The target was a PTS EIIA type-1 domain-containing protein: MFNLLGKKKQKVALFAPAKGRIMDISDVPDDVFSQKMMGDGIAIDPINDEIVAPCDGQIVLLAQTKHAIAMRCRGDLELLIHIGLDTVDLGGEGFVSYVGTGEMVCIGERLIGFDREFLESQGKSLITALVITNNDAKVEQIEKNISNTGGEVMLVTCK

The starting antibody Fv, numbered sequentially along each chain (H: heavy, L: light, target residues unprefixed), was: VH: QVQLVQSGAEVKKPGASVKVSCKASGYTFTKYFMSWVRQAPGQGLEWMGWITPDVGLPSYNQKLQGRVTMTTDTSTSTAYMELRSLRSDDTAVYYCARDNGKGLTQLAYWGQGTLVTVSS VL: DIVMTQSPDSLAVSLGERATINCKSSQSLFSSQNQKNYLTWYQQKPGQPPKLLIYWASTRASGVPDRFSGSGSGTDFTLTISSLQAEDVAVYYCQSRLSGTYTFGQGTKLEIK

The two are predicted to dock like this:
């Protein structure tokens, strides 16, 4: 696939940031995510208790309450990983960060740990979104591999 | 009832900064995006950017990147917009506006506006 | 960048007559994924913030009178006021969302003839 200049378009592989059942972002039971207000992507119903980097990149924002983290990777893609639904309400309780804003990370590096039992005790869904927040500007196509549980979950063709 | 109440009018000199606040009530602050839109006297509307209070993640109009910072304080349900290195053509009414969520293209609730005058 | 161009820049219409405002986008606003045109209309009366009228090109917002209607698809859109009333004197703006940004048209001033 080529752009107007005849160059091959860049493809970026994004790997699962958690282990568990993968769904299209449109299937998340939260309108902000399902209507792609935060961008296009996938979500995971995790069976583990941490998220890891889905690619090499730089942390650009760690939410003050540590329930979400944004990073920039190849193709100038900006990614958001958001742990659970309505988890900002917990004020940071139940979350531990292993990285901070500005840090460079490698694929698979631990980013945030979360206390599953505590989050569930507070009535929170653990469904975790991985979305491309600058999707409209940077992405031509996303191939979503929703049958995977621990490998490549998206192959992004950049504009 | 949804209400957005902005801070009062400001007069600034070129090179200064201004920070406008927008206090939200009548809805769950973290469930919706907040946009900032400005309008120079006698001119049309210019979208400045948005912020997601859930995460604190901003997205800015590229023409203003480097001069604008949007933040939120979820404990007070307040959004902030700071514009730095002010120029006379930054004289405008500045609005906050809540995105209604559905449709992604609608700003259904607006603040009353904050006049910022930049004069030498 | 998207350019949103409204026409005319201003118009005067007699009470009870039909007013028509056009909006053209430099790029298609149709999303095949959502089957929606991301085109919104706003009304701004003097001294007031803008008010949402129409979203998704043709859907009236809550509380908007039936005399307001939107039509069009892709790049060409129209706002129609079927029977102009005195309270409809305002500036009207179209607005798009594409590539992560919102873009407004330059506005159309509507006056009583």
């Amino acid at each position: 696939m080529f752009n107007l200049l005849g160059k091959k378009k860049q493809k970026v592989a994004l790997f699962a940031p958690a282990k568990g059942r993968i769904m299209d972002i449109s299937d998340v039971p939260d309108d902000v995510f399902s209507q792609k207000m935060m961008g296009d992507g996938i979500a995971i119903d995790p069976i583990n208790d941490e998220i890891v980097a889905p690619c090499d990149g730089q942390i650009v924002l760690l939410a003050q309450t540590k329930h979400a983290i944004a990073m920039r990777c190849r193709g100038d893609l900006e990614l958001l990983i958001h742990i659970g639904l309505d988890t900002v309400d917990l004020g940071g309780e139940g979350f531990v960060s292993y990285v901070g804003t500005g840090e460079m990370v490698c694929i698979g590096e631990r980013l945030i740990g979360f206390d599953r039992e505590f989050l569930e005790s507070q009535g929170k869904s653990l469904i975790t979104a991985l979305v491309i927040t600058n999707n409209d500007a940077k992405v031509e196509q996303i191939e979503k591999n929703i049958s995977n549980t621990g490998g490549e979950v998206m192959l992004v063709t950049c504009k | 009832q949804v209400q957005l109440v902005q801070s009062g009018a400001e007069v600034k000199k070129p090179g200064a900064s201004v920070k406008v606040s927008c206090k939200a009530s009548g809805y769950t602050f973290t469930k919706y995006f907040m946009s900032w839109v400005r309008q120079a006297p006698g001119q049309g509307l210019e979208w400045m950017g948005w912020i997601t209070p859930d995460v604190g993640l901003p997205s800015y109009n590229q023409k203003l990147q480097g001069r604008v910072t949007m933040t939120t304080d979820t404990s007070t349900s307040t959004a902030y917009m700071e514009l730095r290195s002010l120029r006379s053509d930054d004289t405008a009414v500045y609005y906050c506006a809540r995105d209604n969520g559905k449709g992604l293209t609608q700003l259904a609730y607006w603040g009353q506006g904050t006049l910022v005058t930049v004069s030498s | 960048d998207i350019v949103m161009t409204q026409s005319p820049d201003s118009l005067a219409v007699s009470l009870g007559e039909r007013a028509t405002i056009n909006c053209k986008s430099s790029q298609s606003l149709f999303s095949s994924q959502n089957q929606k045109n991301y085109l919104t209309w706003y009304q701004q009366k003097p001294g007031q913030p803008p008010k949402l009228l129409i979203y998704w090109a043709s859907t009236r917002a809550s509380g908007v009178p039936d005399r307001f209607s939107g039509s069009g698809s892709g790049t060409d859109f129209t706002l129609t006021i079927s029977s102009l009333q005195a309270e409809d004197v305002a500036v009207y703006y179209c607005q798009s969302r594409l590539s992560g940004t919102y873009t407004f048209g330059q506005g159309t001033k509507l006056e009583i003839k």

All structures and outcomes were computed rather than measured, with each effect judged by comparing predicted interfaces.

The first variant, L:G100T in CDR-L3, ranked better than the starting design. Glycine had offered only a backbone hydrogen bond to the target's Asp136. Threonine kept it, added a side-chain bond to Asp136 and rested against Met38, a polar and nonpolar pairing that plausibly suited its hydroxyl and methyl groups. Nearby, L:Ser99 gained a hydrogen bond to the Lys36 backbone, and L:Thr101 gained one to Asp136. This variant became the reference, the design on which further edits were built and judged.

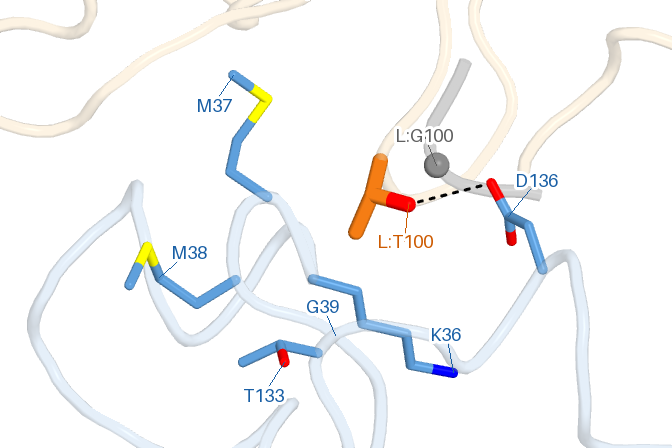
L:G100T near Met38 and Asp136, with the old binder laid onto the new pose, the old residue gray, the new one orange and target residues blue. Only one of the repeated predictions is pictured each time, with dashes for its possible hydrogen bonds; the text goes by what most predictions agree on, which may be fewer bonds.

With H:F33I in CDR-H1, the modelled interface improved. Phenylalanine had touched Val32, Met37 and Met38, whereas isoleucine reached only Val32 and Met37, and H:Lys31 lost a salt bridge to Asp89. These losses did not explain the gain, though a smaller hydrophobic side chain may have fitted more comfortably. The edit was carried forward.

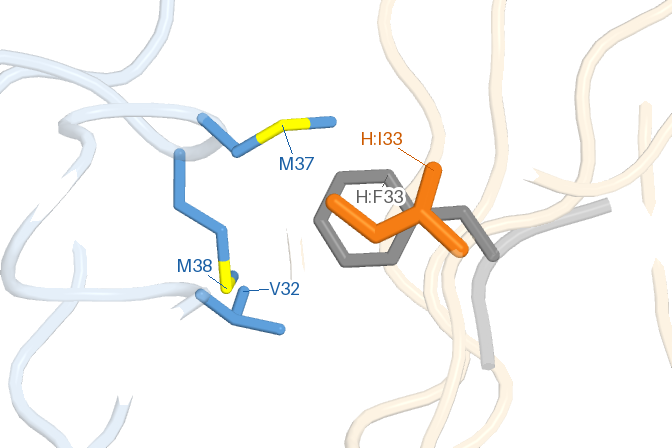
H:F33I beside Val32, Met37 and Met38.

L:L98F in CDR-L3 gave a far poorer predicted binder. Leucine had lain against Asp136, but phenylalanine found no stable partner. L:Ser99 also lost its hydrogen bonds to Lys36 and Asp136, and L:Thr100 left Met38, suggesting that the ring disturbed the surrounding loop. The reference kept leucine.

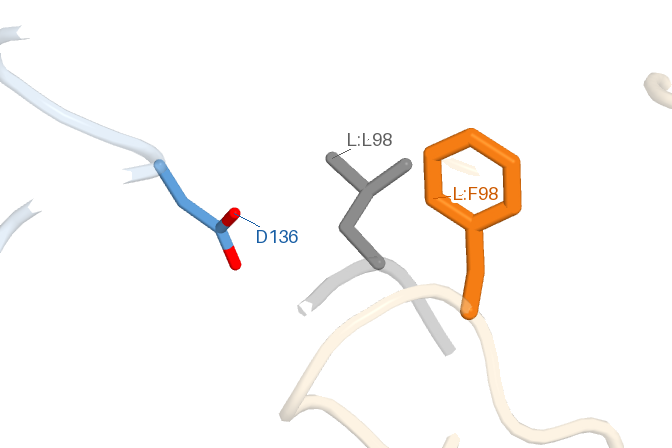
L:L98F with the target's Asp136.

The variant combining H:K31I and L:L98W ranked far worse and was dropped. In the reference, H:Lys31 formed a salt bridge with Asp86 and L:Leu98 touched Asp136. The variant could not be placed reliably on the target, so its contacts were unknown. Removing the positive charge, enlarging the CDR-L3 residue or both could have been responsible.

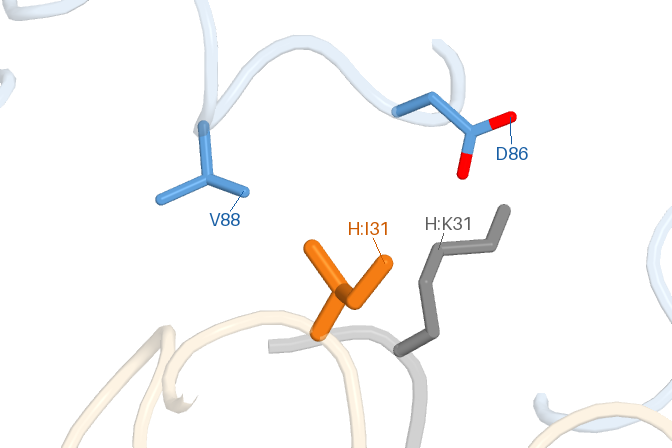
H:K31I with Asp86 and Val88.

For H:T30Y together with H:L57I, the predicted effect was negative. H:Thr30 had only grazed Val88 and Asp89, while tyrosine packed against both and hydrogen-bonded to Asp89. H:Ile57 retained leucine's contact with Leu80 and added Met38. However, H:Val55 left Ala68, and L:Ser99 traded its bonds to Lys36 and Asp136 for a side-chain bond to Asp136. These shifts may have outweighed the local gains. Neither edit could be blamed alone, and neither was kept.

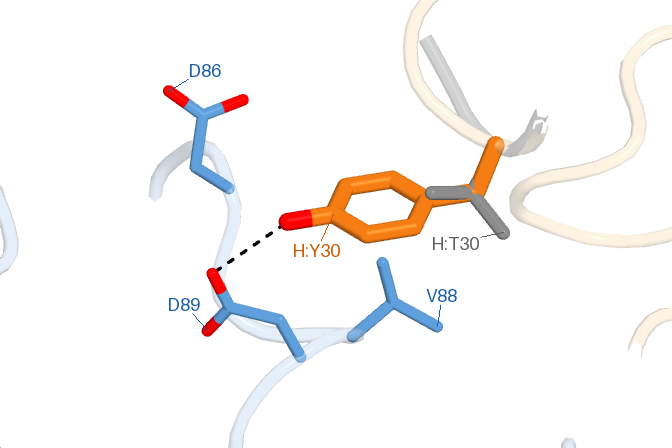
H:T30Y near Asp86, Val88 and Asp89.

Pairing L:Y38V with L:L98F was expected to give a weaker binder. Valine could not replace the hydrogen bond from L:Tyr38 in CDR-L1 to Gln35, and phenylalanine again lost leucine's contact with Asp136. The losses at L:Ser99 and L:Thr100 echoed those from L:L98F alone, so the valine's own effect remained unclear. The reference stood.

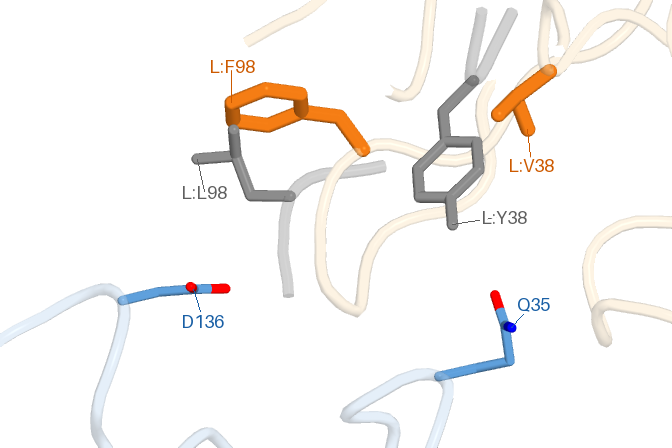
L:Y38V and L:L98F with Gln35 and Asp136.

After L:N34M in CDR-L1, the modelled interface deteriorated. Asparagine had hydrogen-bonded to Gln35, whereas methionine merely leaned on it. A nonpolar chain was probably a poor substitute for an amide beside this polar residue, and the edit was discarded.

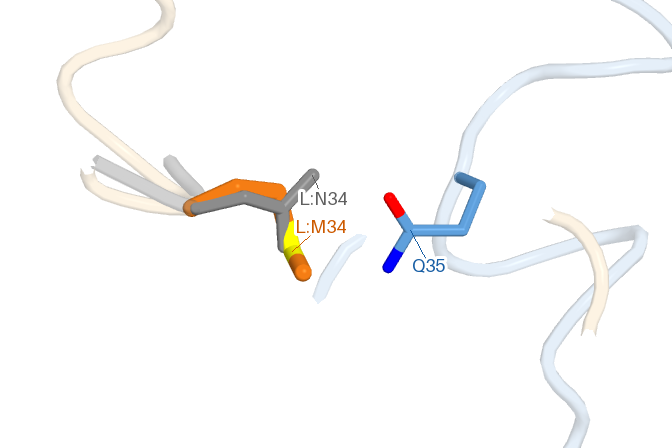
L:N34M next to Gln35.

H:V55I in CDR-H2 ranked far worse. Isoleucine preserved valine's contacts with Ala68 and Leu80 and also reached His82, while L:Gln33 lost its hydrogen bond to the Ser34 backbone. The extra carbon may have overfilled a snug site and shifted the binder, although the contacts alone did not account for so large a drop. Valine stayed.

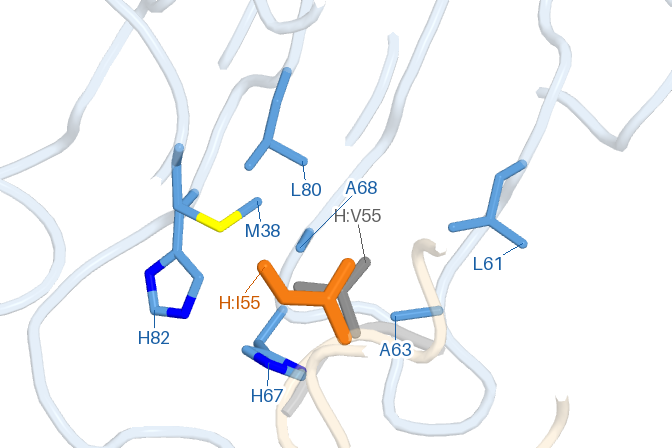
H:V55I among His67, Ala68, Leu80 and His82.

The predicted effect of L:R97K in CDR-L3 was strongly negative. Lysine retained arginine's charge and its hydrogen bond to the Gln35 backbone. Elsewhere, L:Gln33 switched from Ser34 to Ser26, and L:Ser99 lost Lys36 and held Asp136 through its side chain instead of its backbone. Arginine's broad guanidinium group may therefore have helped position the neighbouring loops, and it remained in the reference.

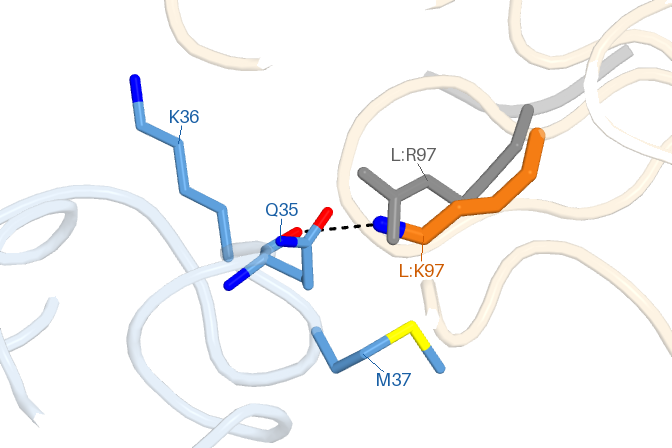
L:R97K alongside Gln35, Lys36 and Met37.

H:T52Y with L:Y102S produced a better predicted binder. H:Thr52 had touched Met38, and the larger tyrosine spanned both Met38 and Val32. L:Tyr102 had only brushed Met37, and serine made no lasting contact. H:Leu57 gained Met38 and H:Thr105 gained Met37, although L:Asn34 lost its bond to Gln35. Fuller coverage of this hydrophobic patch was a plausible cause, but the edits were not tested separately. Both entered the reference.

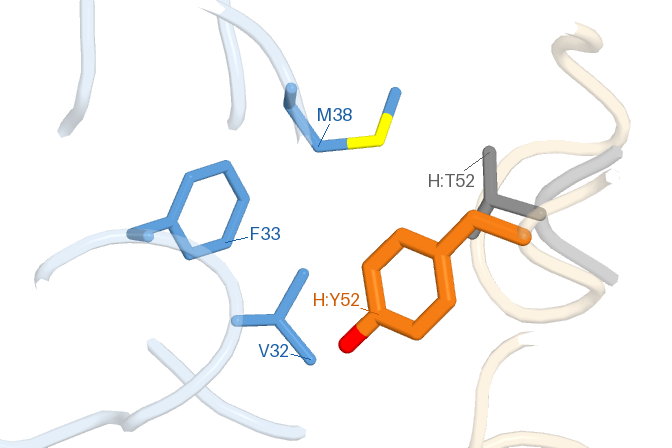
H:T52Y with Val32, Phe33 and Met38.

L:S99Y left the ranking about the same. Tyrosine kept the backbone hydrogen bond to Asp136 and replaced serine's bond to Lys36 with packing against Lys36, Asp40 and Asn135, while H:Thr105 slipped off Met37. The gains and losses apparently balanced, and the reference retained serine.

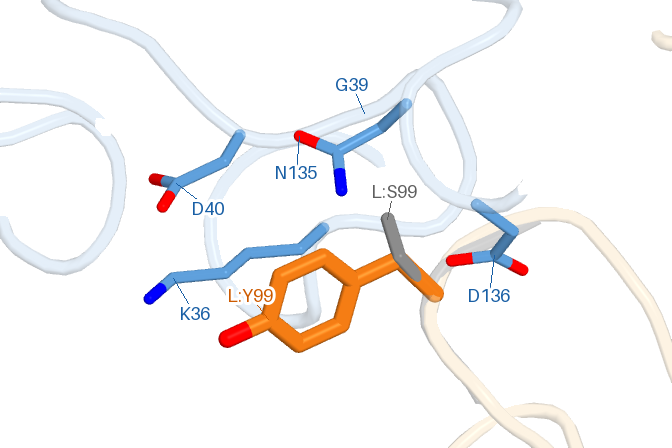
L:S99Y near Lys36, Asp40, Asn135 and Asp136.

A variant carrying L:T100F and L:T101N was expected to be a much weaker binder. Both threonines had held Asp136 through backbone and side-chain hydrogen bonds, and L:Thr100 had also touched Met38. Phenylalanine met only Asn134, asparagine had no consistent contact, and several heavy-chain contacts with Met37 and Met38 disappeared. Dismantling the network around the Asp136 carboxylate probably displaced the binder. Neither edit was retained.

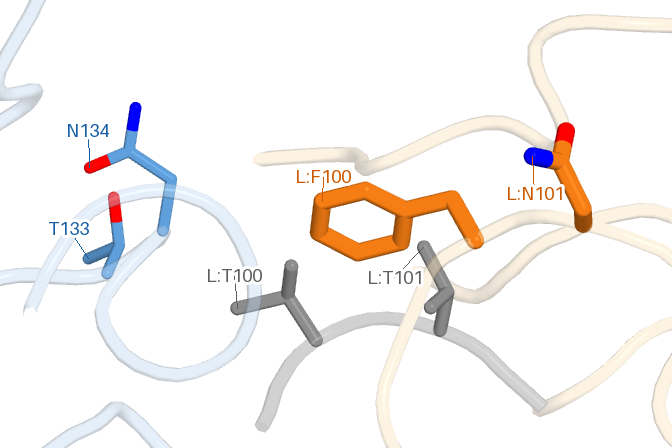
L:T100F and L:T101N near Thr133 and Asn134, with the old binder laid onto the new pose.

H:W50K in CDR-H2 had an essentially neutral predicted effect. Tryptophan had packed against Met37, whereas lysine hydrogen-bonded to that residue's backbone, and H:Thr105 again lost Met37. The polar bond seemed to compensate for the lost packing. The reference was unchanged.

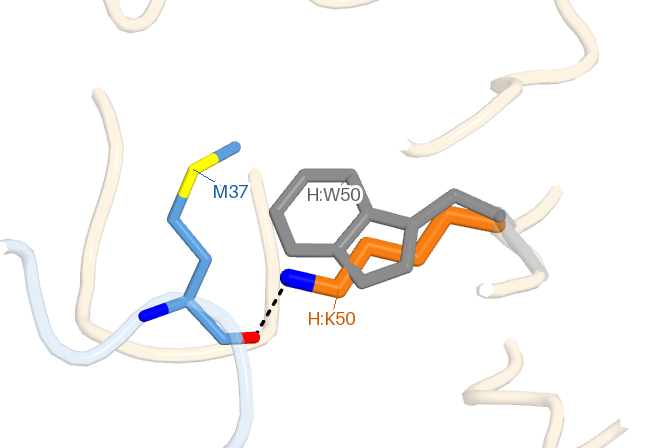
H:W50K beside Met37.

H:Y52L ranked worse and was set aside. Leucine kept Met38 but, like the original threonine, did not reach Val32. H:Thr105 also left Met37, though that had happened in neutral variants too. The ring's reach to Val32 was thus the likelier reason for tyrosine's advantage.

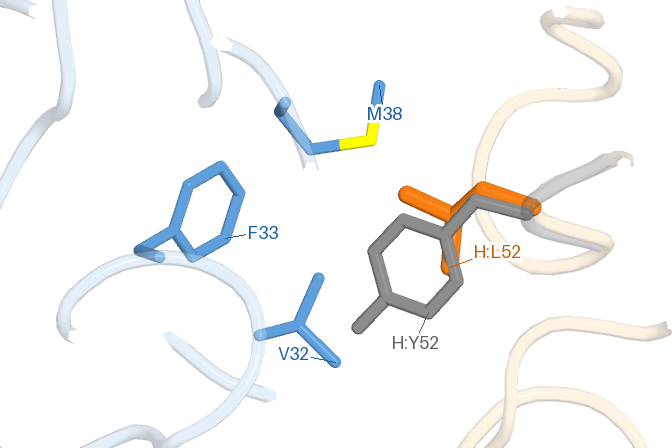
H:Y52L with Val32, Phe33 and Met38.

The best design overall carried H:F33I, H:T52Y, L:G100T and L:Y102S. It ranked far better than the start, and its interface was predicted with confidence. Its sequence was: VH: QVQLVQSGAEVKKPGASVKVSCKASGYTFTKYIMSWVRQAPGQGLEWMGWIYPDVGLPSYNQKLQGRVTMTTDTSTSTAYMELRSLRSDDTAVYYCARDNGKGLTQLAYWGQGTLVTVSS VL: DIVMTQSPDSLAVSLGERATINCKSSQSLFSSQNQKNYLTWYQQKPGQPPKLLIYWASTRASGVPDRFSGSGSGTDFTLTISSLQAEDVAVYYCQSRLSTTSTFGQGTKLEIK

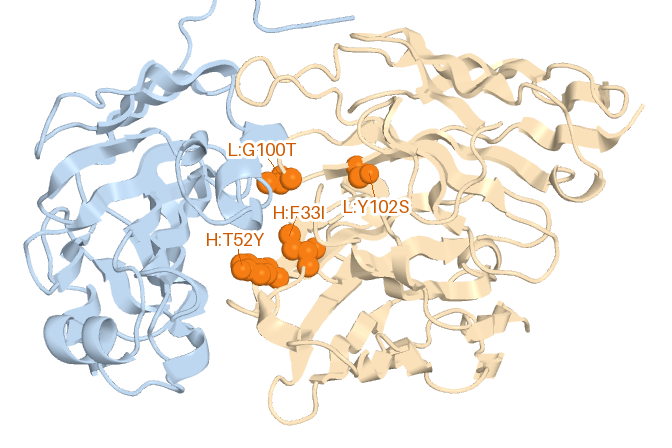
The whole final complex, with the target pale blue, the binder pale orange and side chains that differ from the start as orange spheres.

Against this target, the predictions favored hydrophobic cover over Val32, Met37 and Met38, combined with hydrogen bonds around Asp136. The cover came from a compact H:Ile33 and an aromatic H:Tyr52, supported by H:Leu57 and H:Leu104. Asp136 was best served by the small hydroxyl-bearing L:Thr100 and L:Thr101, with L:Leu98 and the backbone of L:Ser99 alongside. The predictions also preferred a small H:Val55 against Ala68 and Leu80, and L:Arg97 and a polar L:Asn34 near Gln35. H:Asp54 hydrogen-bonded to His67 and His82 in both the starting and final designs, but was never varied.

Tyrosine was tolerated in place of L:Ser99, as was lysine in place of H:Trp50. The predictions argued against an aromatic ring replacing L:Leu98, against exchanging the paired threonines for residues that abandoned Asp136, and against even conservative-looking swaps at H:Val55 and L:Arg97.